Design review of a minibinder against a bacterial nucleotidyltransferase family protein

The target, a bacterial nucleotidyltransferase family protein: MSVRIEIPRGAVAEFCRRHHIRRMALFGSVLRDDFTSASDVDVLVEFEPGRTVGFAFVDMQDELSRIFSHPVDMHTFKSVERSRNWLLRREILDSAEALYEQA

The starting design, an 86-residue helical minibinder: SEAERFRRDIAALIAEIEALIAGLAGKTSRDAVLAGWKAEELHEYARELRDSFTGPAQLAEFQRILRAFERQLKRIEERIERDARR

Structure prediction before any mutation:
Amino acid sequence: MSVRIEIPRGAVAEFCRRHHIRRMALFGSVLRDDFTSASDVDVLVEFEPGRTVGFAFVDMQDELSRIFSHPVDMHTFKSVERSRNWLLRREILDSAEALYEQA
Amino acid sequence: SEAERFRRDIAALIAEIEALIAGLAGKTSRDAVLAGWKAEELHEYARELRDSFTGPAQLAEFQRILRAFERQLKRIEERIERDARR
């Protein structure tokens, strides 16, 4: 296991169900040896089809930071997949570590 | 009034996000690109908050959300600053 923080899987699953998140993954330094206490935990989420999040996104990020007990930087798979920076897009998507997926 | 102050504060936040987006334009480092994506999303959400405000009954919740936006913007700026030191 390469994840550098403890993941409370039950709390993550409950968070995802409450906020209508279909899948969540980690990427970035949280998966590598260069992760430090000053590092953000980079997270990708995908919401259920037809869900709009709006300004509630900020509250979700803060809530997730409390669940991980670490600062979280939350992004969507949609925004990464739309990026014209194809090298960064590929790096992020190929290295992402799944935490939650709906059945 | 408190409602007038909130409208000024959210307008100021939106302007600050716009300045951040402009300052990140053309930067290609990983953290700058991620910061730009995040700032563009926050810009949309902040405008939604502004446009959803109808008056004093919403102030307590909307001011809390505004402060949360301010914290997120500060975190973006701090991450960019860390990246610039490398």

The site combined a hydrophobic patch around target F27, V80 and L88, with H75 beside it, an acidic cluster of D40, D42 and D73, and another hydrophobic patch at F55, F57 and V58. The binder faced it with helices 2 and 3. All structures and binding effects described here were model predictions, and experiments might show something different.

The variant E48→Y, in helix 2, was predicted to leave binding about unchanged. The glutamate had only grazed target G54 and F55, whereas the tyrosine lay against F55. Binder Y45 lost its own F55 contact, so one ring may simply have replaced another. The starting design remained the current lead.

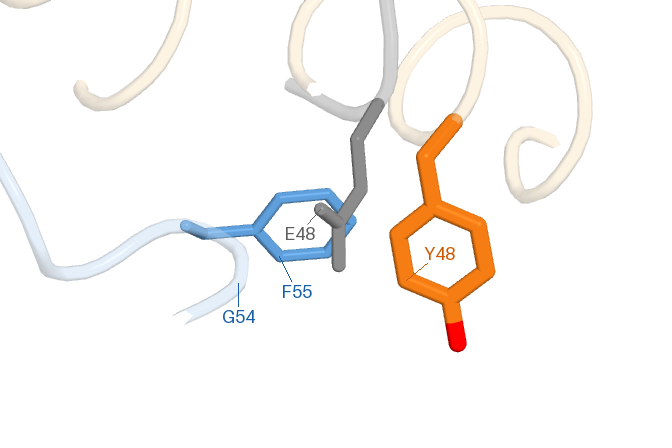
E48→Y beside target G54 and F55, with the old side chain gray, the new one orange and target residues blue. The close-ups each come from a single predicted structure, whose polar contacts are dashed; only those that persist from model to model count as bonds in the text.

I76→Y, in helix 3, was predicted to improve binding and was carried forward. The isoleucine had made no lasting target contact, but the tyrosine rested against target D73 and hydrogen-bonded to it, a natural pairing of hydroxyl and acid. The pose also shifted, bringing binder W37 onto target H75 and binder L34 onto target L88, so the benefit may have extended beyond the new bond.

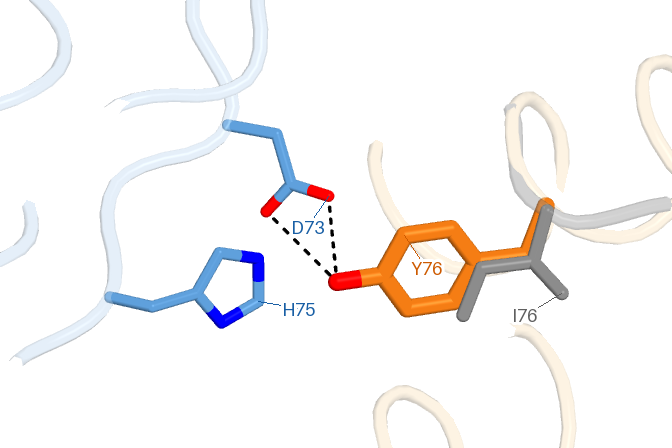
I76→Y near target D73 and H75, with the old binder overlaid on the new pose.

E48→P was expected to reduce affinity sharply and was dropped. The glutamate lay against target F55 in the current lead, and proline hardly reached it. The likelier cost was strain in helix 2, since proline cannot donate a backbone hydrogen bond.

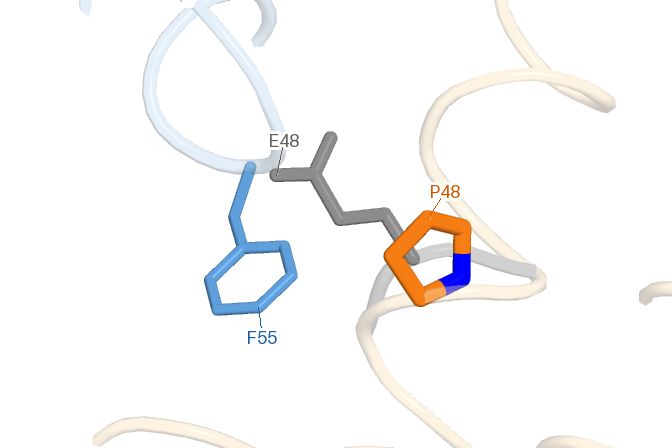
E48→P near target F55, with the old binder overlaid on the new pose.

One residue along, L49→Y was predicted to impair binding severely. Both side chains met target F55, but binder L34 lost target L88 and binder W37 lost target H75. The larger ring may have disturbed the seating of helix 2, and leucine was retained.

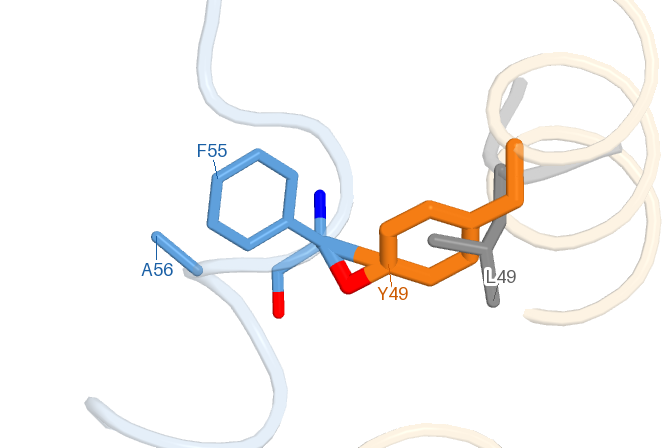
L49→Y near target F55 and A56, with the old binder overlaid on the new pose.

The helix 2 pair W37→Y/K38→T was predicted to diminish binding greatly and was discarded. Tryptophan had spanned target F27, H75, S79, V80, L88 and I92, while tyrosine engaged S83 instead. Threonine gave up the lysine's salt bridges to target D42 and D73. Either loss could have mattered.

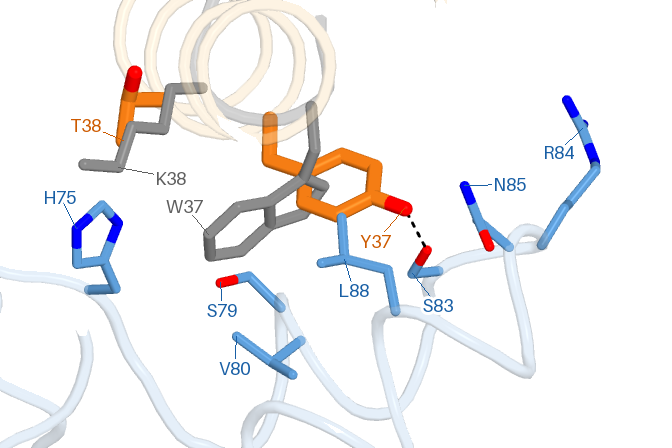
W37→Y/K38→T with target H75, V80, S83 and L88.

E41→I, also in helix 2, was expected to reduce affinity substantially. The glutamate's hydrogen bonds to target H75 and S79 gave way to a nonpolar contact with target F57, the pose moved, and binder K38 lost its bridge to target D42. A polar side chain here probably helped align the helix, and glutamate stayed.

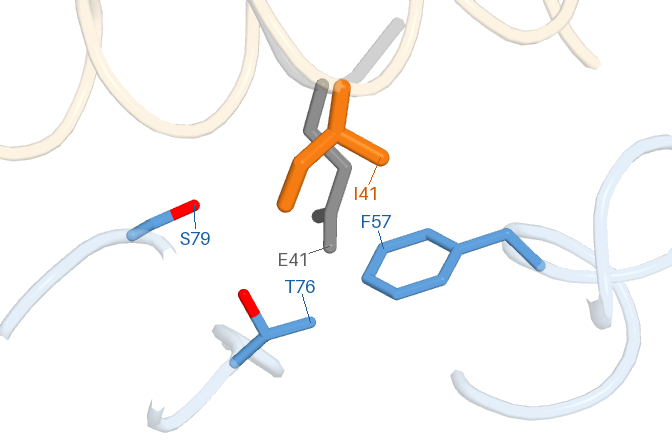
E41→I near target F57, T76 and S79, with the old binder overlaid on the new pose.

On its own, W37→L was predicted to impair binding heavily and was not kept. Leucine reached only target V80 and S83, leaving most of the tryptophan's patch uncovered. Hydrophobic character alone seemed insufficient where a broad ring had lain.

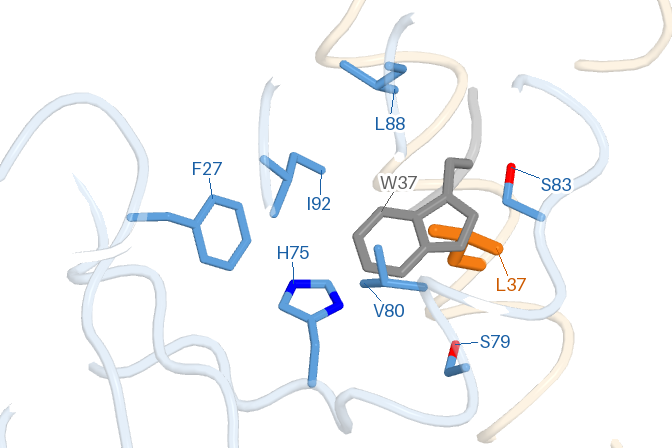
W37→L among target F27, H75, V80, S83, L88 and I92.

S52→I/F69→W/R75→M, spread over helices 2 and 3, was predicted to diminish binding markedly and was set aside. Isoleucine met target F55 more fully than serine had, but tryptophan kept only F55 of the phenylalanine's F55 and V58 contacts. Methionine lost the arginine's salt bridge to target D40 and its contact with P71. The pose shifted too, and no single mutation could be blamed.

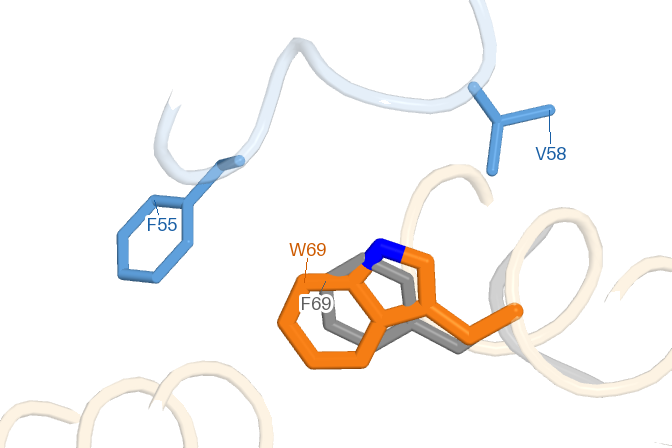
F69→W near target F55 and V58, with the old binder overlaid on the new pose.

V33→L/L34→I, early in helix 2, was expected to enhance affinity and became the current lead. The local contacts did not explain this: position 33 loosened its contact with target L88, and position 34 kept L88 but lost I92. Far away, binder R86 gained a contact with target D34.

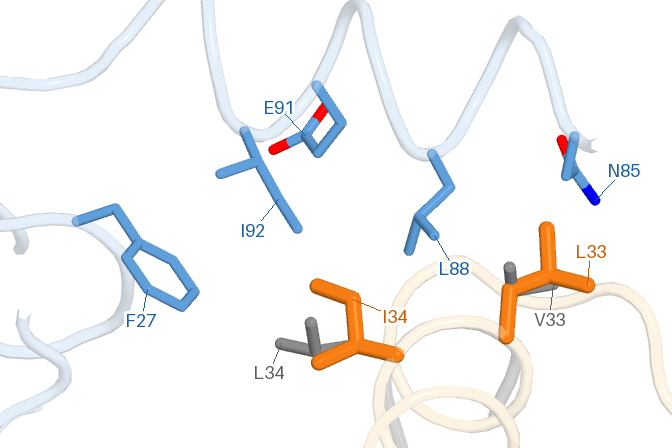
V33→L/L34→I with target F27, N85, L88, E91 and I92.

L33→A/Q72→T was predicted to impair binding and was dropped. Alanine, like leucine, only skimmed target N85 and L88. In helix 3, the shorter threonine lost the glutamine's hydrogen bonds to target Q61 and D73, and binder Y76 also let go of D73. This suggested position 72 as the cause without isolating it.

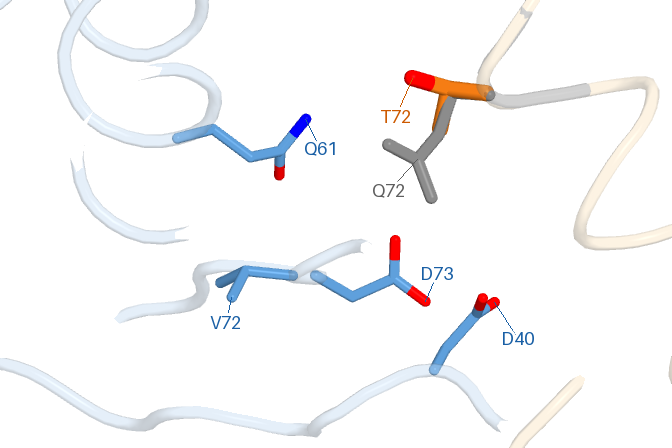
Q72→T with target D40, Q61, V72 and D73.

For I10→V, predicted binding stayed about level. Neither side chain at this helix 1 position held a target contact, and the current lead stood.

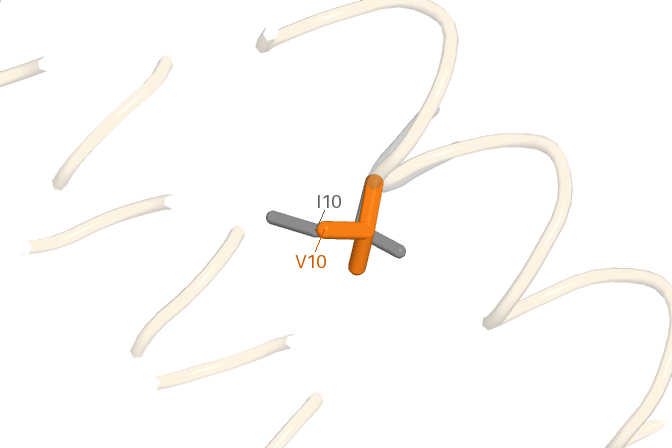
I10→V, with no target residue close enough to draw.

A11→L, its neighbor, was expected to make little difference to affinity and was not adopted. Neither residue engaged the target. The contact between binder R86 and target D34 disappeared, suggesting that it had counted for little.

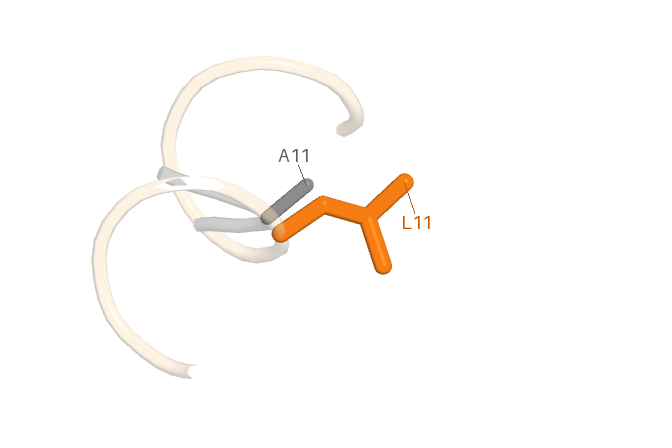
A11→L, with no target residue close enough to draw.

The double reversion L33→V/Y76→I was predicted to diminish binding strongly and was rejected. Valine regained target L88, but isoleucine lost the tyrosine's hold on target D73, and binder K38 lost its bridge to target D42. Given the earlier gain from tyrosine alone, its removal was probably a major cost.

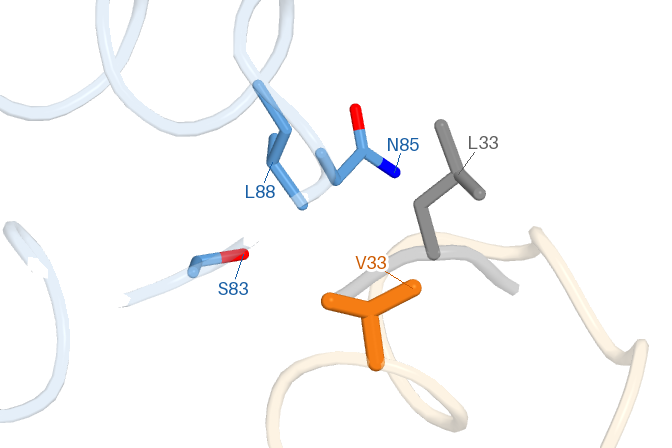
L33→V near target S83, N85 and L88.

A19→R/E44→G/Q72→R, with a mutation in each helix, was predicted to boost binding and became the current lead. Position 19 stayed clear of the target, and glycine removed a salt bridge to target R82. Where glutamine had hydrogen-bonded to target Q61 and D73, binder R72 formed salt bridges with target D40 and D73 and a hydrogen bond to the backbone of target V72. A long cation in the acidic cluster was a plausible source of the gain, though it was never tested alone.

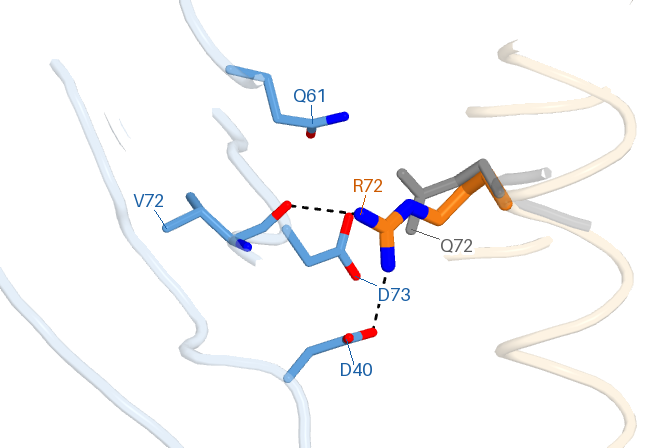
Q72→R with target D40, Q61, V72 and D73.

Y76→T was expected to reduce affinity greatly, so tyrosine stayed. Threonine also carries a hydroxyl, but it was apparently too short to reach target D73. Binder R72 also lost target D40 and the V72 backbone, hinting that the ring helped position the arginine.

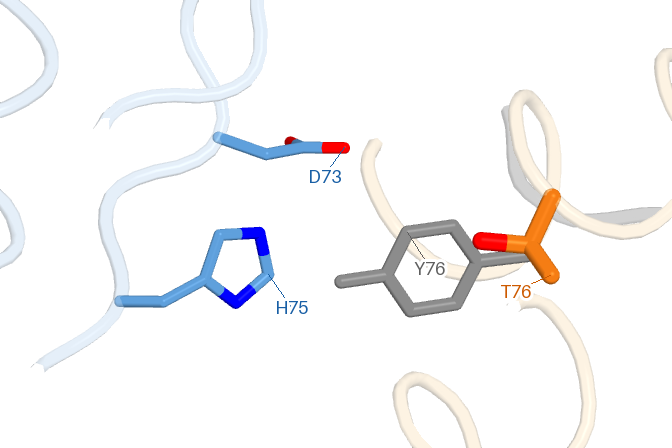
Y76→T near target D73 and H75.

W37→F/K38→A/E48→K was predicted to impair binding and was not kept. Phenylalanine covered much of the tryptophan's patch but missed target F27, I92 and the hydrogen bond to S79. Alanine removed the bridges to target D42 and D73, while position 48 still met target F55. The lost bridges were a likely, though unproven, cause.

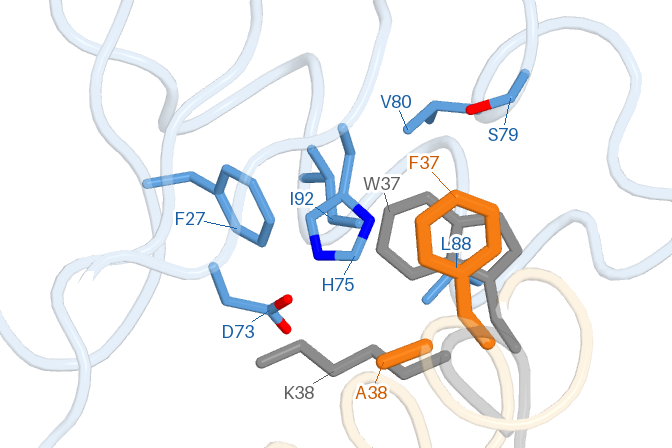
W37→F/K38→A with target F27, D73, H75, S79, L88 and I92.

K38→H/Y45→F/I65→L was predicted to diminish binding severely and was discarded. Histidine hydrogen-bonded to target H75 but, being shorter and mostly neutral, did not replace the lysine's salt bridges. Positions 45 and 65 kept their respective contacts with target F57 and F55, so suspicion again fell on position 38.

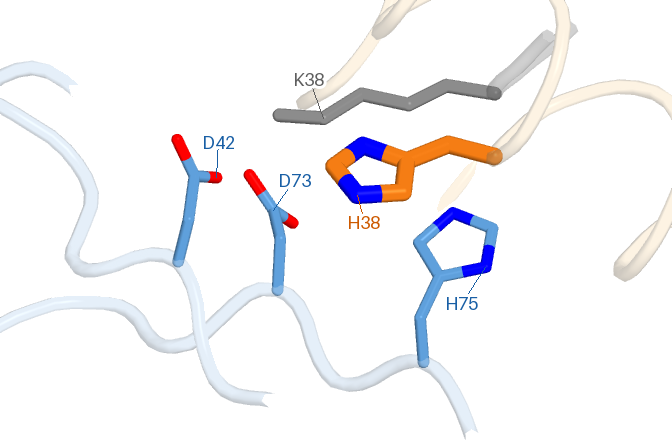
K38→H with target D42, D73 and H75.

W37→F/E41→N was expected to leave affinity much the same, and the current lead stood. Phenylalanine retained the tryptophan's patch apart from target F27 and the S79 hydrogen bond. Asparagine lost the glutamate's bond to S79 but kept the one to target H75. An aromatic ring and a polar partner for H75 seemed to preserve what mattered.

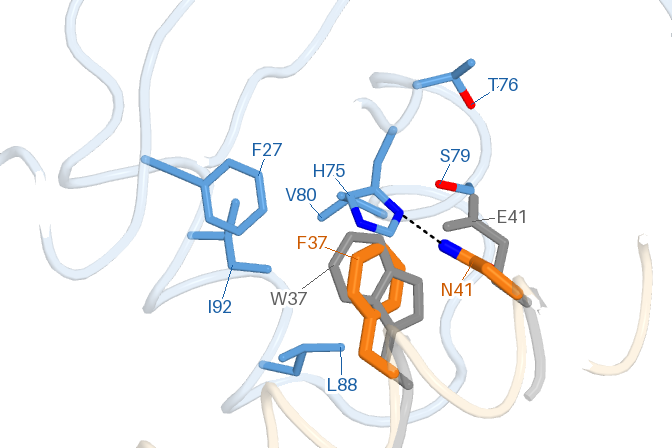
W37→F/E41→N with target F27, H75, S79, V80, L88 and I92.

I65→L alone, in helix 3, had no clear effect on predicted binding and was not adopted. Leucine kept target F55 and added V58, while binder F69 lost target F57, perhaps an even trade. This mutation by itself was therefore unlikely to explain the earlier K38→H/Y45→F/I65→L result.

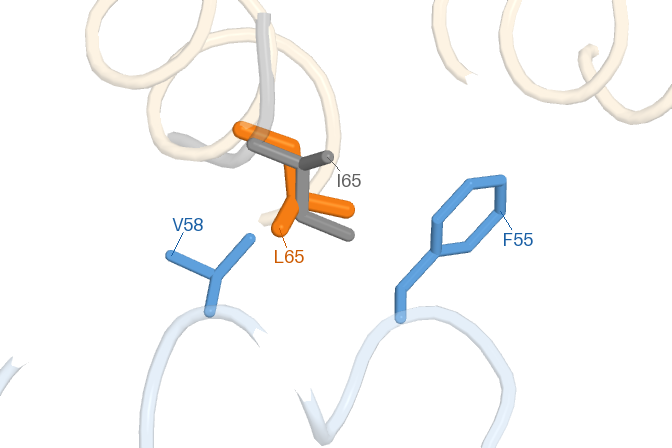
I65→L near target F55 and V58.

The best design carried A19→R/V33→L/L34→I/E44→G/Q72→R/I76→Y, which together were predicted to improve binding greatly over the start, with a confidently modelled interface. Its sequence was: SEAERFRRDIAALIAEIERLIAGLAGKTSRDALIAGWKAEELHGYARELRDSFTGPAQLAEFQRILRAFERRLKRYEERIERDARR

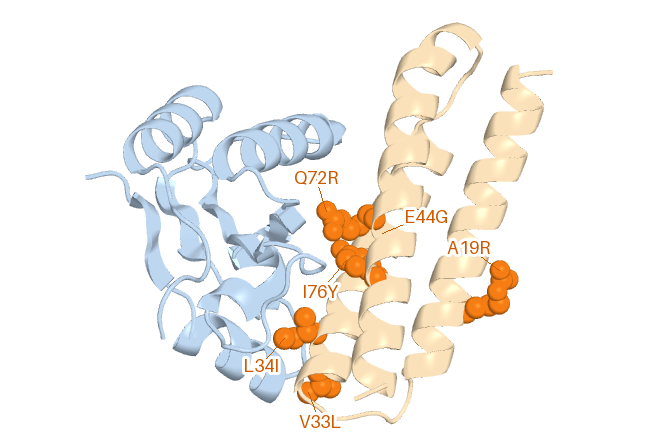
The final complex, with the target pale blue, the binder pale orange and side chains that differ from the start as orange spheres.

At the target's acidic cluster, the predictions favored long cations and a far-reaching hydrogen-bond donor: binder K38 for target D42 and D73, binder R72 for D40 and D73, binder R75 for D40, and binder Y76 for D73. Only the tyrosine was supported by single mutations. On the target's V80, L88 and I92 patch they favored a broad aromatic at binder position 37, with a hydrogen-bonding partner for target H75 at position 41. Tryptophan and glutamate filled these roles, and phenylalanine with asparagine was tolerated. Nearby, the binder pair L33 and I34 was preferred for reasons that remained unclear.

Binder Y45, L49, I65, A68 and F69 covered the target's F55, F57 and V58 patch, where added bulk brought no predicted gain. The predictions argued against proline at binder position 48, tyrosine at 49, leucine at 37, isoleucine at 41 and short side chains at 76, and every variant that gave up binder K38 fared worse.